Side-chain substitutions in a minibinder for bacterial archease

The target is the bacterial protein archease: MSGKGFEILEHPADIGFRAFGQTREELFENAAAALFYLTCGMSAVEERESREIAATGKDEETLLYGWLAELLAVAETEHLVFRRVDVTALGAESVRGTAYGEAYDAARHEMGTNIKAITFHQMKVEETAEGWSARVFVDV

The starting design is a 73-residue minibinder: SYGPDQYEKYKDVIDELRENGVEARVFEAEGYPDRVIIELAFNDEGRFREVELFLREKMARKFLERFLRQVQQ

The two are predicted to dock like this:
């Protein structure tokens, strides 16, 4: 078996983003913001409702994955568009926050990319001297 | 990695984003000829945001135009 089959499985076909923050909390908030900017979350979205968001994970990548996946799942299940999120608690293996937005309204909300799932593909969370960064790919 | 700057291709929308307080830059994505990297840096209602988007090239103009419409509101 050659290594070429393995290489084919690792080529990305999806889209993604990098987000940055001076703190872990800002990183999680900014990663959520990037997700919202890809979908629909900007000034046309009002902060009429809020939802508590919670996730756990044993390492930084798993924790960020859970955070973003829960945001996506709650928005989809409750037919909401989120504009903003505040991280209210962030530990080594847990995160809680409040996401703000409103019910989706086709007359007011211009849809962007329909994101099907957050993936682990090439996901990376790093702390450097300049702050925190994350790389995330999504399935569309 | 970042490839060549694509300012001239997207100049019209990039300039207008800058007039609305959004620093936007578009690059070819090195090693991915049908992808671009879009850098955004702006103040989002009192919170400074800095993000890089990795998108299909064919999506880039539509994304930038939608983003511009949203920040103008």

The binder's third strand pairs with the target's backbone at G16 and R18, while its second helix lies over target Y37, L38 and the loops around M42 and E110. Every structure and outcome here reflects what a prediction model makes of the interface, with nothing measured in a lab. Each mutant is built on and compared with the reference, meaning the best design so far.

1. F54T replaces a third-strand ring that rests on target I15, G16 and F137. In this mutant, the binder's predicted hold on the target is much weaker. Threonine keeps the backbone hydrogen bond to G16 and still reaches F137, but leaves I15. Strand pairing probably cannot make up for the lost nonpolar cover.

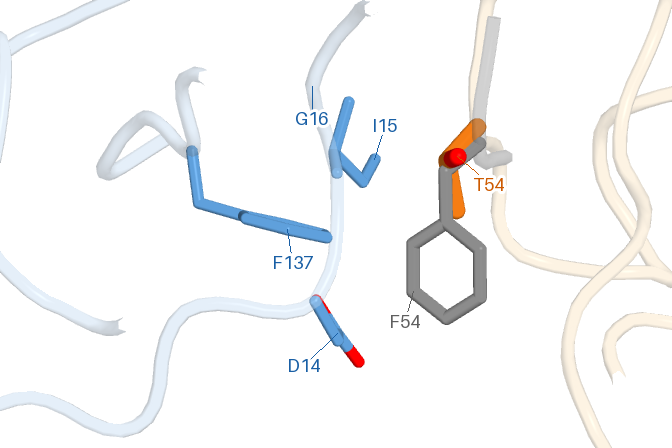
F54T with target D14, I15, G16 and F137, showing the old side chain in gray, the new in orange and target residues in blue. These views use one predicted model apiece and draw its polar contacts as dashes; the text follows the consensus of the predictions, so the two can differ.

2. R66A removes a second-helix arginine that hydrogen-bonds to the backbone of target Y37 and L38 and lies against E110 and G112. Relative to the reference, predicted affinity is sharply lowered. The model cannot place the mutant reliably. Arginine likely anchors the binder to carbonyls at the end of the target helix, which alanine cannot do.

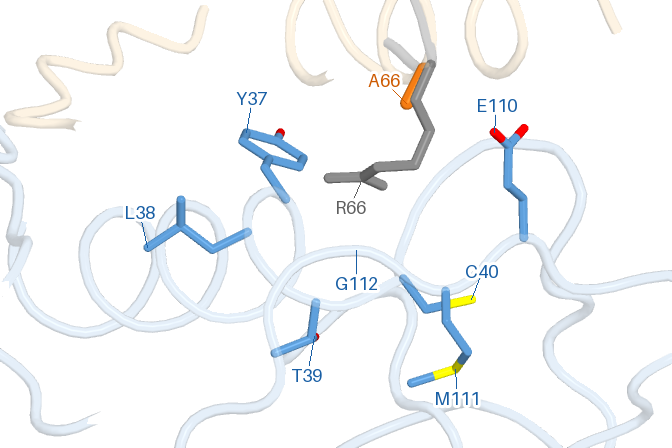
R66A laid onto the reference pose, near target Y37, L38, E110 and G112.

3. E45L changes a loop glutamate that forms a salt bridge with target R83 but also sits near the negative E47. Against the reference, modelled binding is far weaker, and the pose becomes uncertain. The salt bridge may be worth more than the repulsion costs, or leucine may simply suit this polar spot poorly.

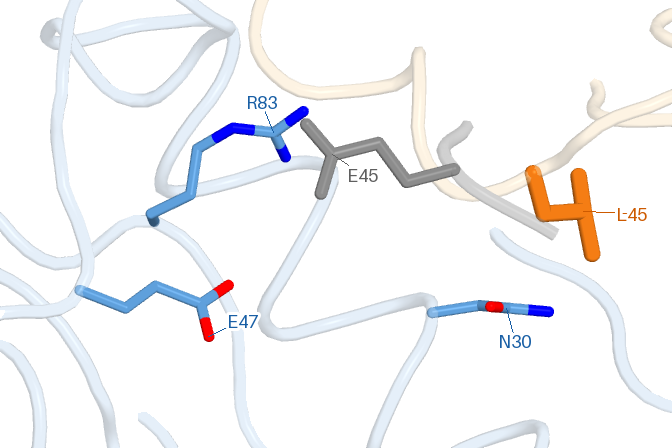
E45L overlaid on the reference pose, with target N30, E47 and R83.

4. F67Y adds a hydroxyl to a second-helix ring that contacts target Y37 and M42. Modelling suggests that the binder loses a great deal of affinity. There is no dependable pose to inspect, but burying a hydroxyl without a partner would be costly in this nonpolar patch.

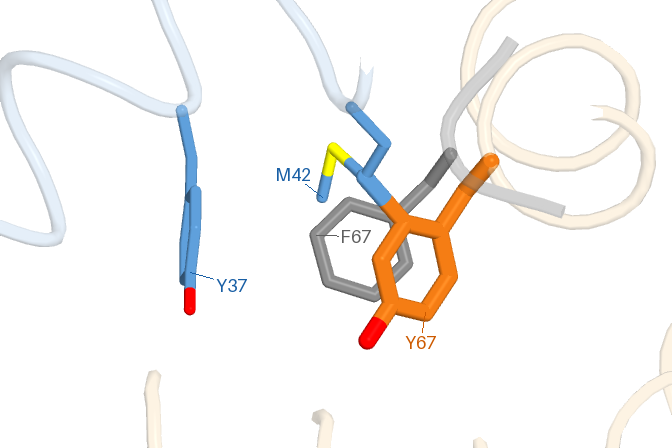
F67Y beside target Y37 and M42.

5. L55I and R66N alter a strand leucine touching target I15 and the arginine bonded to the backbone of target Y37 and L38. The target is expected to find this mutant a much looser partner, and its placement is unresolved. Asparagine's shorter reach would fit the R66A result, though L55I may contribute too.

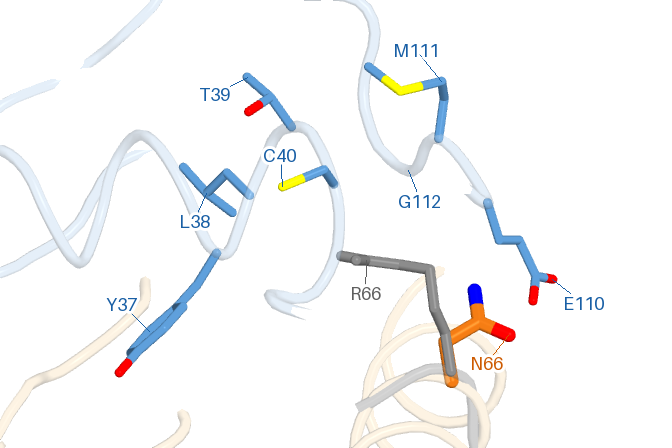
R66N with target Y37, L38, C40 and E110.

6. E45L returns alongside L53N, changing the residues that meet target R83 and L38, respectively. In predicted binding, the advantage goes to the reference by a wide margin. No trustworthy pose emerges. Since E45L does that alone, we learn little about position 53.

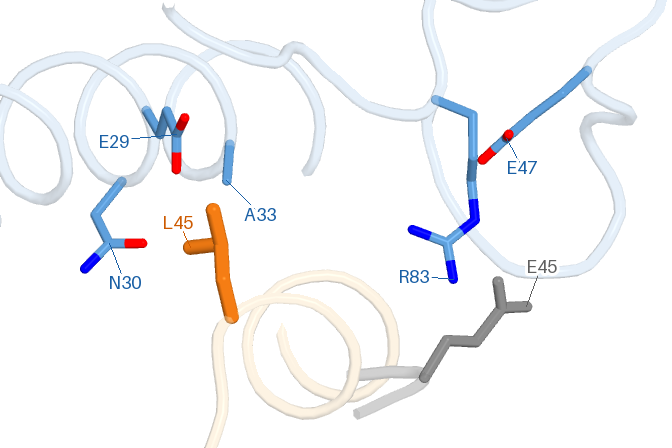
E45L from the double mutant, laid onto the reference pose near target N30, E47 and R83.

7. R35Y and M59T replace a second-strand arginine bonded to the backbone of target A13 and a helix methionine touching target I15 and T113. The binder's computed hold is about unchanged, so the starting design remains the reference. Tyrosine bonds to the backbone of target P12 and D14, while threonine makes no lasting contact. A gain might offset a loss, or both could be neutral.

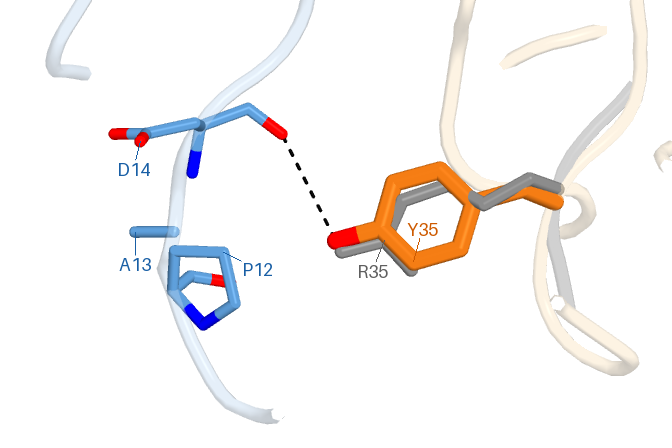
R35Y next to target P12, A13 and D14.

8. R69A takes away the second helix's salt bridge to target E110. Relative to the reference, modelled affinity is greatly lowered. Alanine makes no consistent contact and little else changes, which suggests that the charge pair matters.

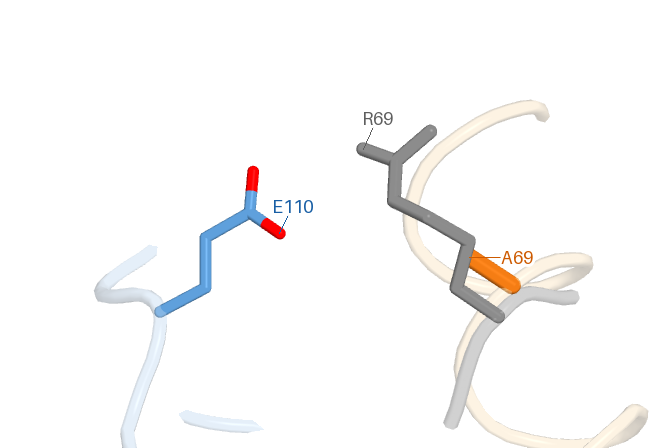
R69A and target E110.

9. M59L puts a branched side chain where methionine meets target I15 and T113. Against the reference, predicted binding is much weaker. Leucine holds neither contact, but neither does threonine in mutant 7, so the contacts alone do not explain the drop. R35Y may have compensated there.

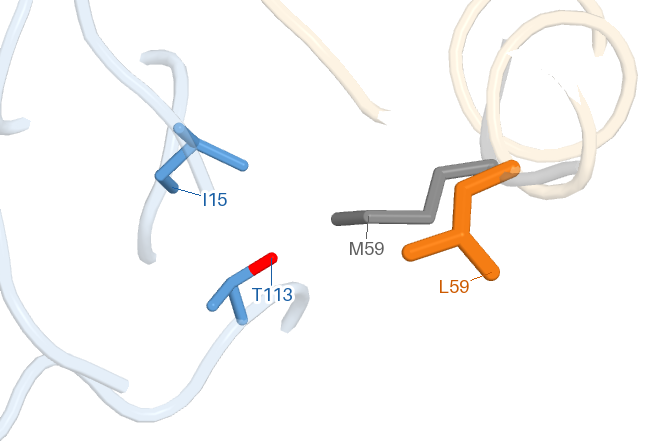
M59L near target I15 and T113.

10. F48H changes a third-strand residue that only grazes target N30. Modelling suggests that the binder gains affinity, and this mutant becomes the reference. Histidine has no stable target contact, although binder R35 gains a salt bridge to target D14, and binder D44 and V51 settle against target M42 and Y37, respectively. The benefit is probably indirect.

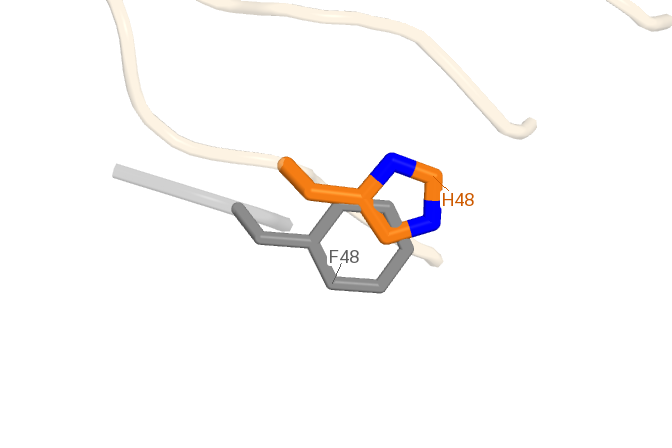
F48H, with no target residue close enough to draw.

11. R35K and E52L alter the binder's salt-bridge partners for target D14 and R18, respectively. The target is predicted to find this a far looser partner. Both new residues still touch those partners, and leucine keeps the strand pairing, but the salt bridges and the bond to D14's backbone disappear. Those losses are the likely cause, though the two substitutions cannot be separated.

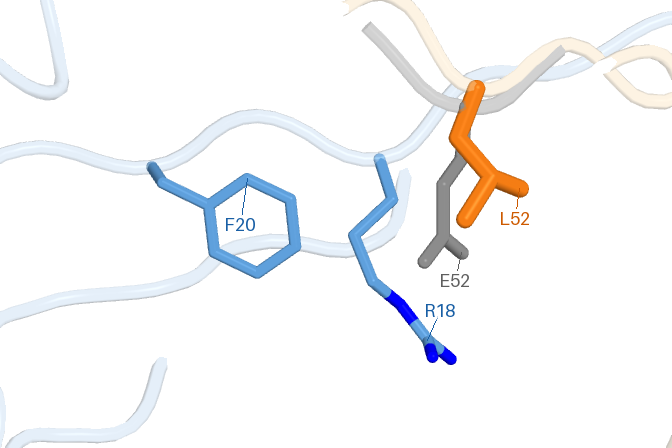
E52L with target R18 and F20.

12. F42Y adds a hydroxyl to a second-strand ring lying against target Y37 and M42. Computed binding strongly favors the reference. Tyrosine hydrogen-bonds to Y37 but leaves M42, while binder R49 loses its own bond to Y37 and binder L53 comes off target L38. The new hydrogen bond seems to cost more in disruption than it returns.

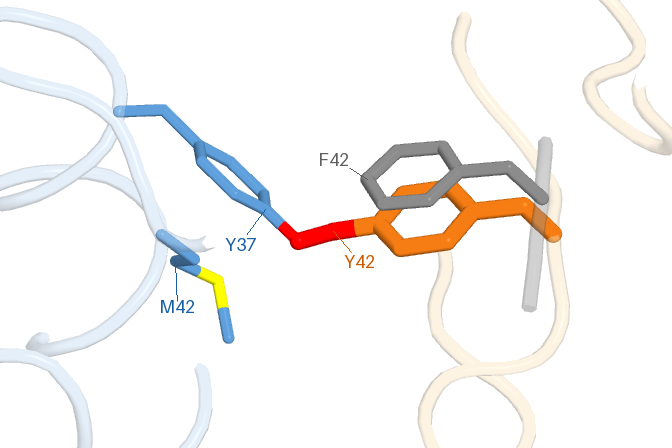
F42Y beside target Y37 and M42.

13. F63D replaces a second-helix ring in light contact with target Y37 and L38. The mutant's predicted hold is much weaker. Aspartate only brushes target Y37 and T113, and binder D44 and R49 lose their hydrogen bonds to Y37. A charge is probably unwelcome here, and the ring may also support the binder's fold.

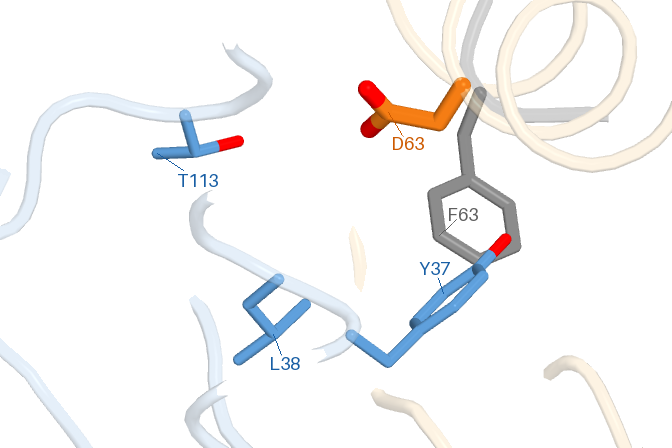
F63D among target Y37, L38 and T113.

14. R47M changes a third-strand arginine that, in the current reference, just reaches target E29. Expected affinity is lowered. Methionine finds no regular partner, and the salt bridge from binder R35 to target D14 is lost. A positive charge may help near target E29 and D86 even without close contact.

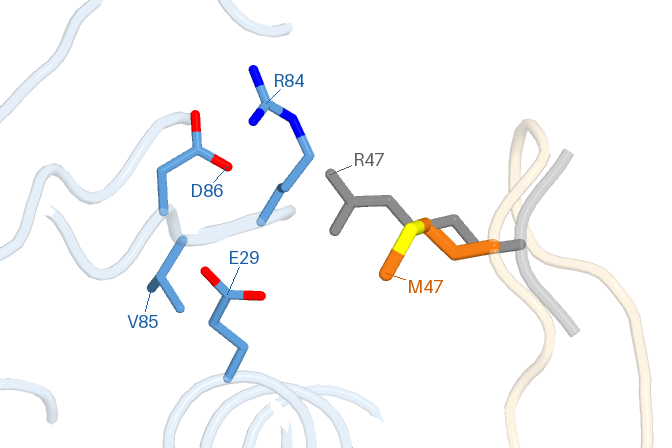
R47M with target E29, R84, V85 and D86.

15. R69V and V71W change helix residues that pair with target E110 and touch target M42, respectively. Against the reference, modelled binding is far weaker. Tryptophan still contacts M42, but valine cannot make the salt bridge. That loss could suffice, given R69A, so tryptophan's effect stays unknown.

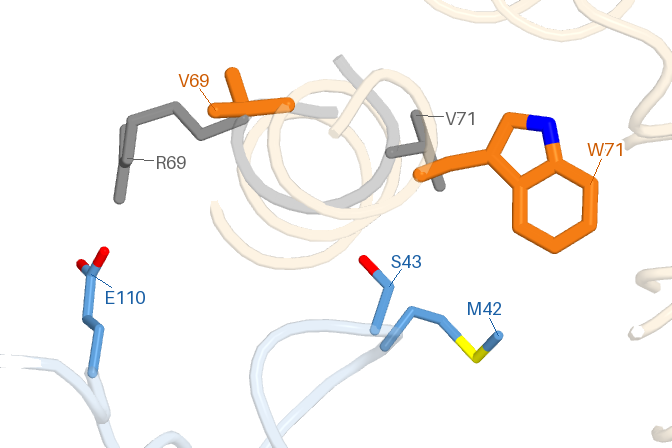
R69V and V71W near target M42, S43 and E110.

16. L55M puts a more flexible side chain where leucine rests on target I15. Modelling suggests that the binder loses affinity. Methionine merely skims target D14, I15 and L38, and binder F54 also loses I15. Leucine's compact shape probably fits this patch better.

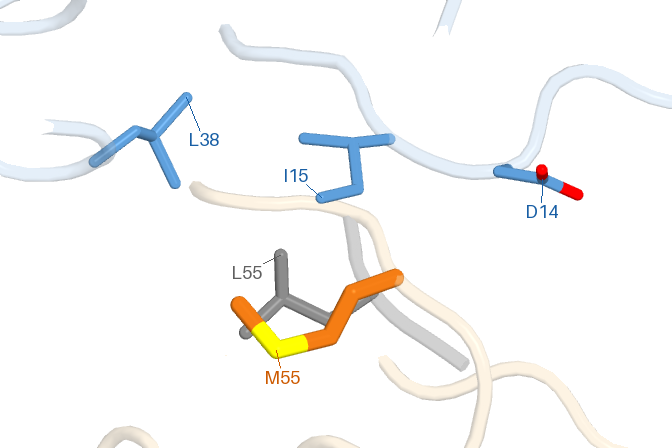
L55M with target D14, I15 and L38.

17. L53F enlarges a third-strand residue touching target L38. The target is expected to find this mutant a tighter partner, and it becomes the reference, retaining F48H. Phenylalanine reaches target F17, A34 and Y37 as well as L38. It likely fills space between the target's strand and helix that leucine leaves open.

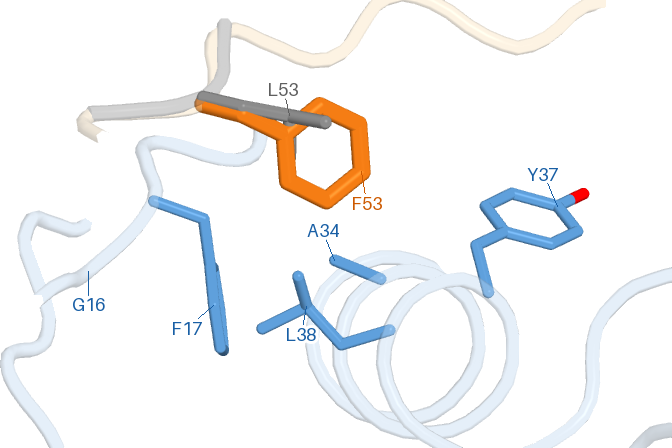
L53F among target F17, A34, Y37 and L38.

18. F42L and E50R replace the ring on target Y37 and M42 and a strand glutamate in marginal contact with target R18, A19 and F20. In predicted binding, the advantage goes to the mutant, so both are kept. Leucine preserves the ring's contacts, arginine lies against F20, and binder R49 gains packing against target N30. Arginine's long side chain suits an aromatic surface, but either substitution could be responsible.

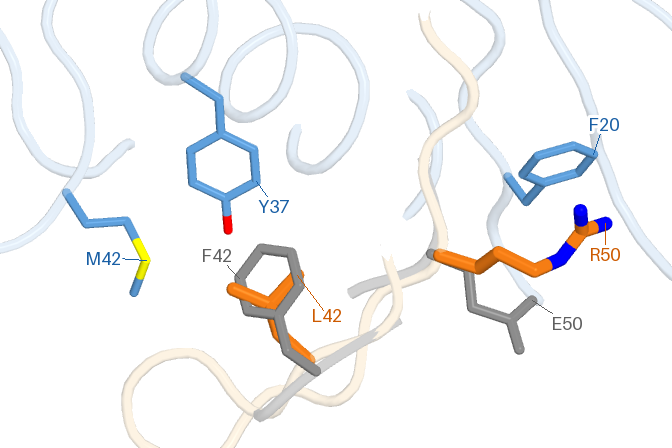
F42L and E50R with target F20, Y37 and M42.

The best design carries F42L, F48H, E50R and L53F, and is predicted to bind far better than the start: SYGPDQYEKYKDVIDELRENGVEARVFEAEGYPDRVIIELALNDEGRHRRVEFFLREKMARKFLERFLRQVQQ

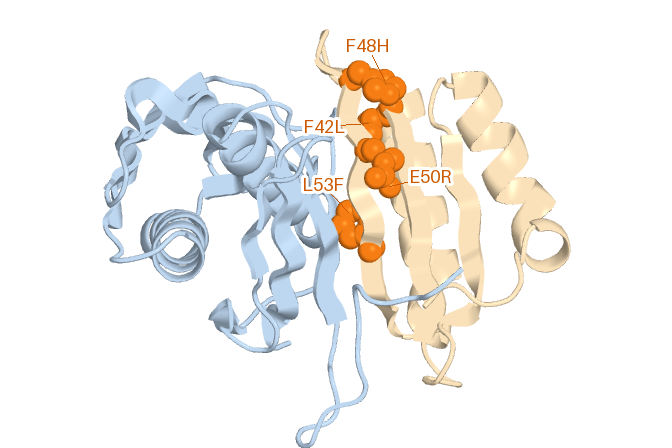
The final complex, with the target pale blue, the binder pale orange and the side chains that differ from the start as orange spheres.

For this target, the predictions favor a binder strand paired with target G16 and R18 and carrying well-fitted nonpolar side chains: phenylalanine at binder positions 53 and 54, and leucine at 55. Around target Y37, L38 and M42, they favor phenylalanine at binder positions 63 and 67, and leucine or phenylalanine at 42. Methionine is the safest choice at 59, and histidine is preferred to phenylalanine at 48 despite making no steady contact.

Around that core, they favor keeping binder R66 for the target's backbone carbonyls, and binder R69 and E45 for target E110 and R83, along with arginine at 47. Binder E52, R50 and a hydrogen-bonding side chain at 35 also look useful, though that evidence comes only from double mutants. The changes to avoid are shrinking binder F54 or R66, stripping the charge from salt-bridge partners, and adding a hydroxyl or carboxylate to the nonpolar cluster around target Y37.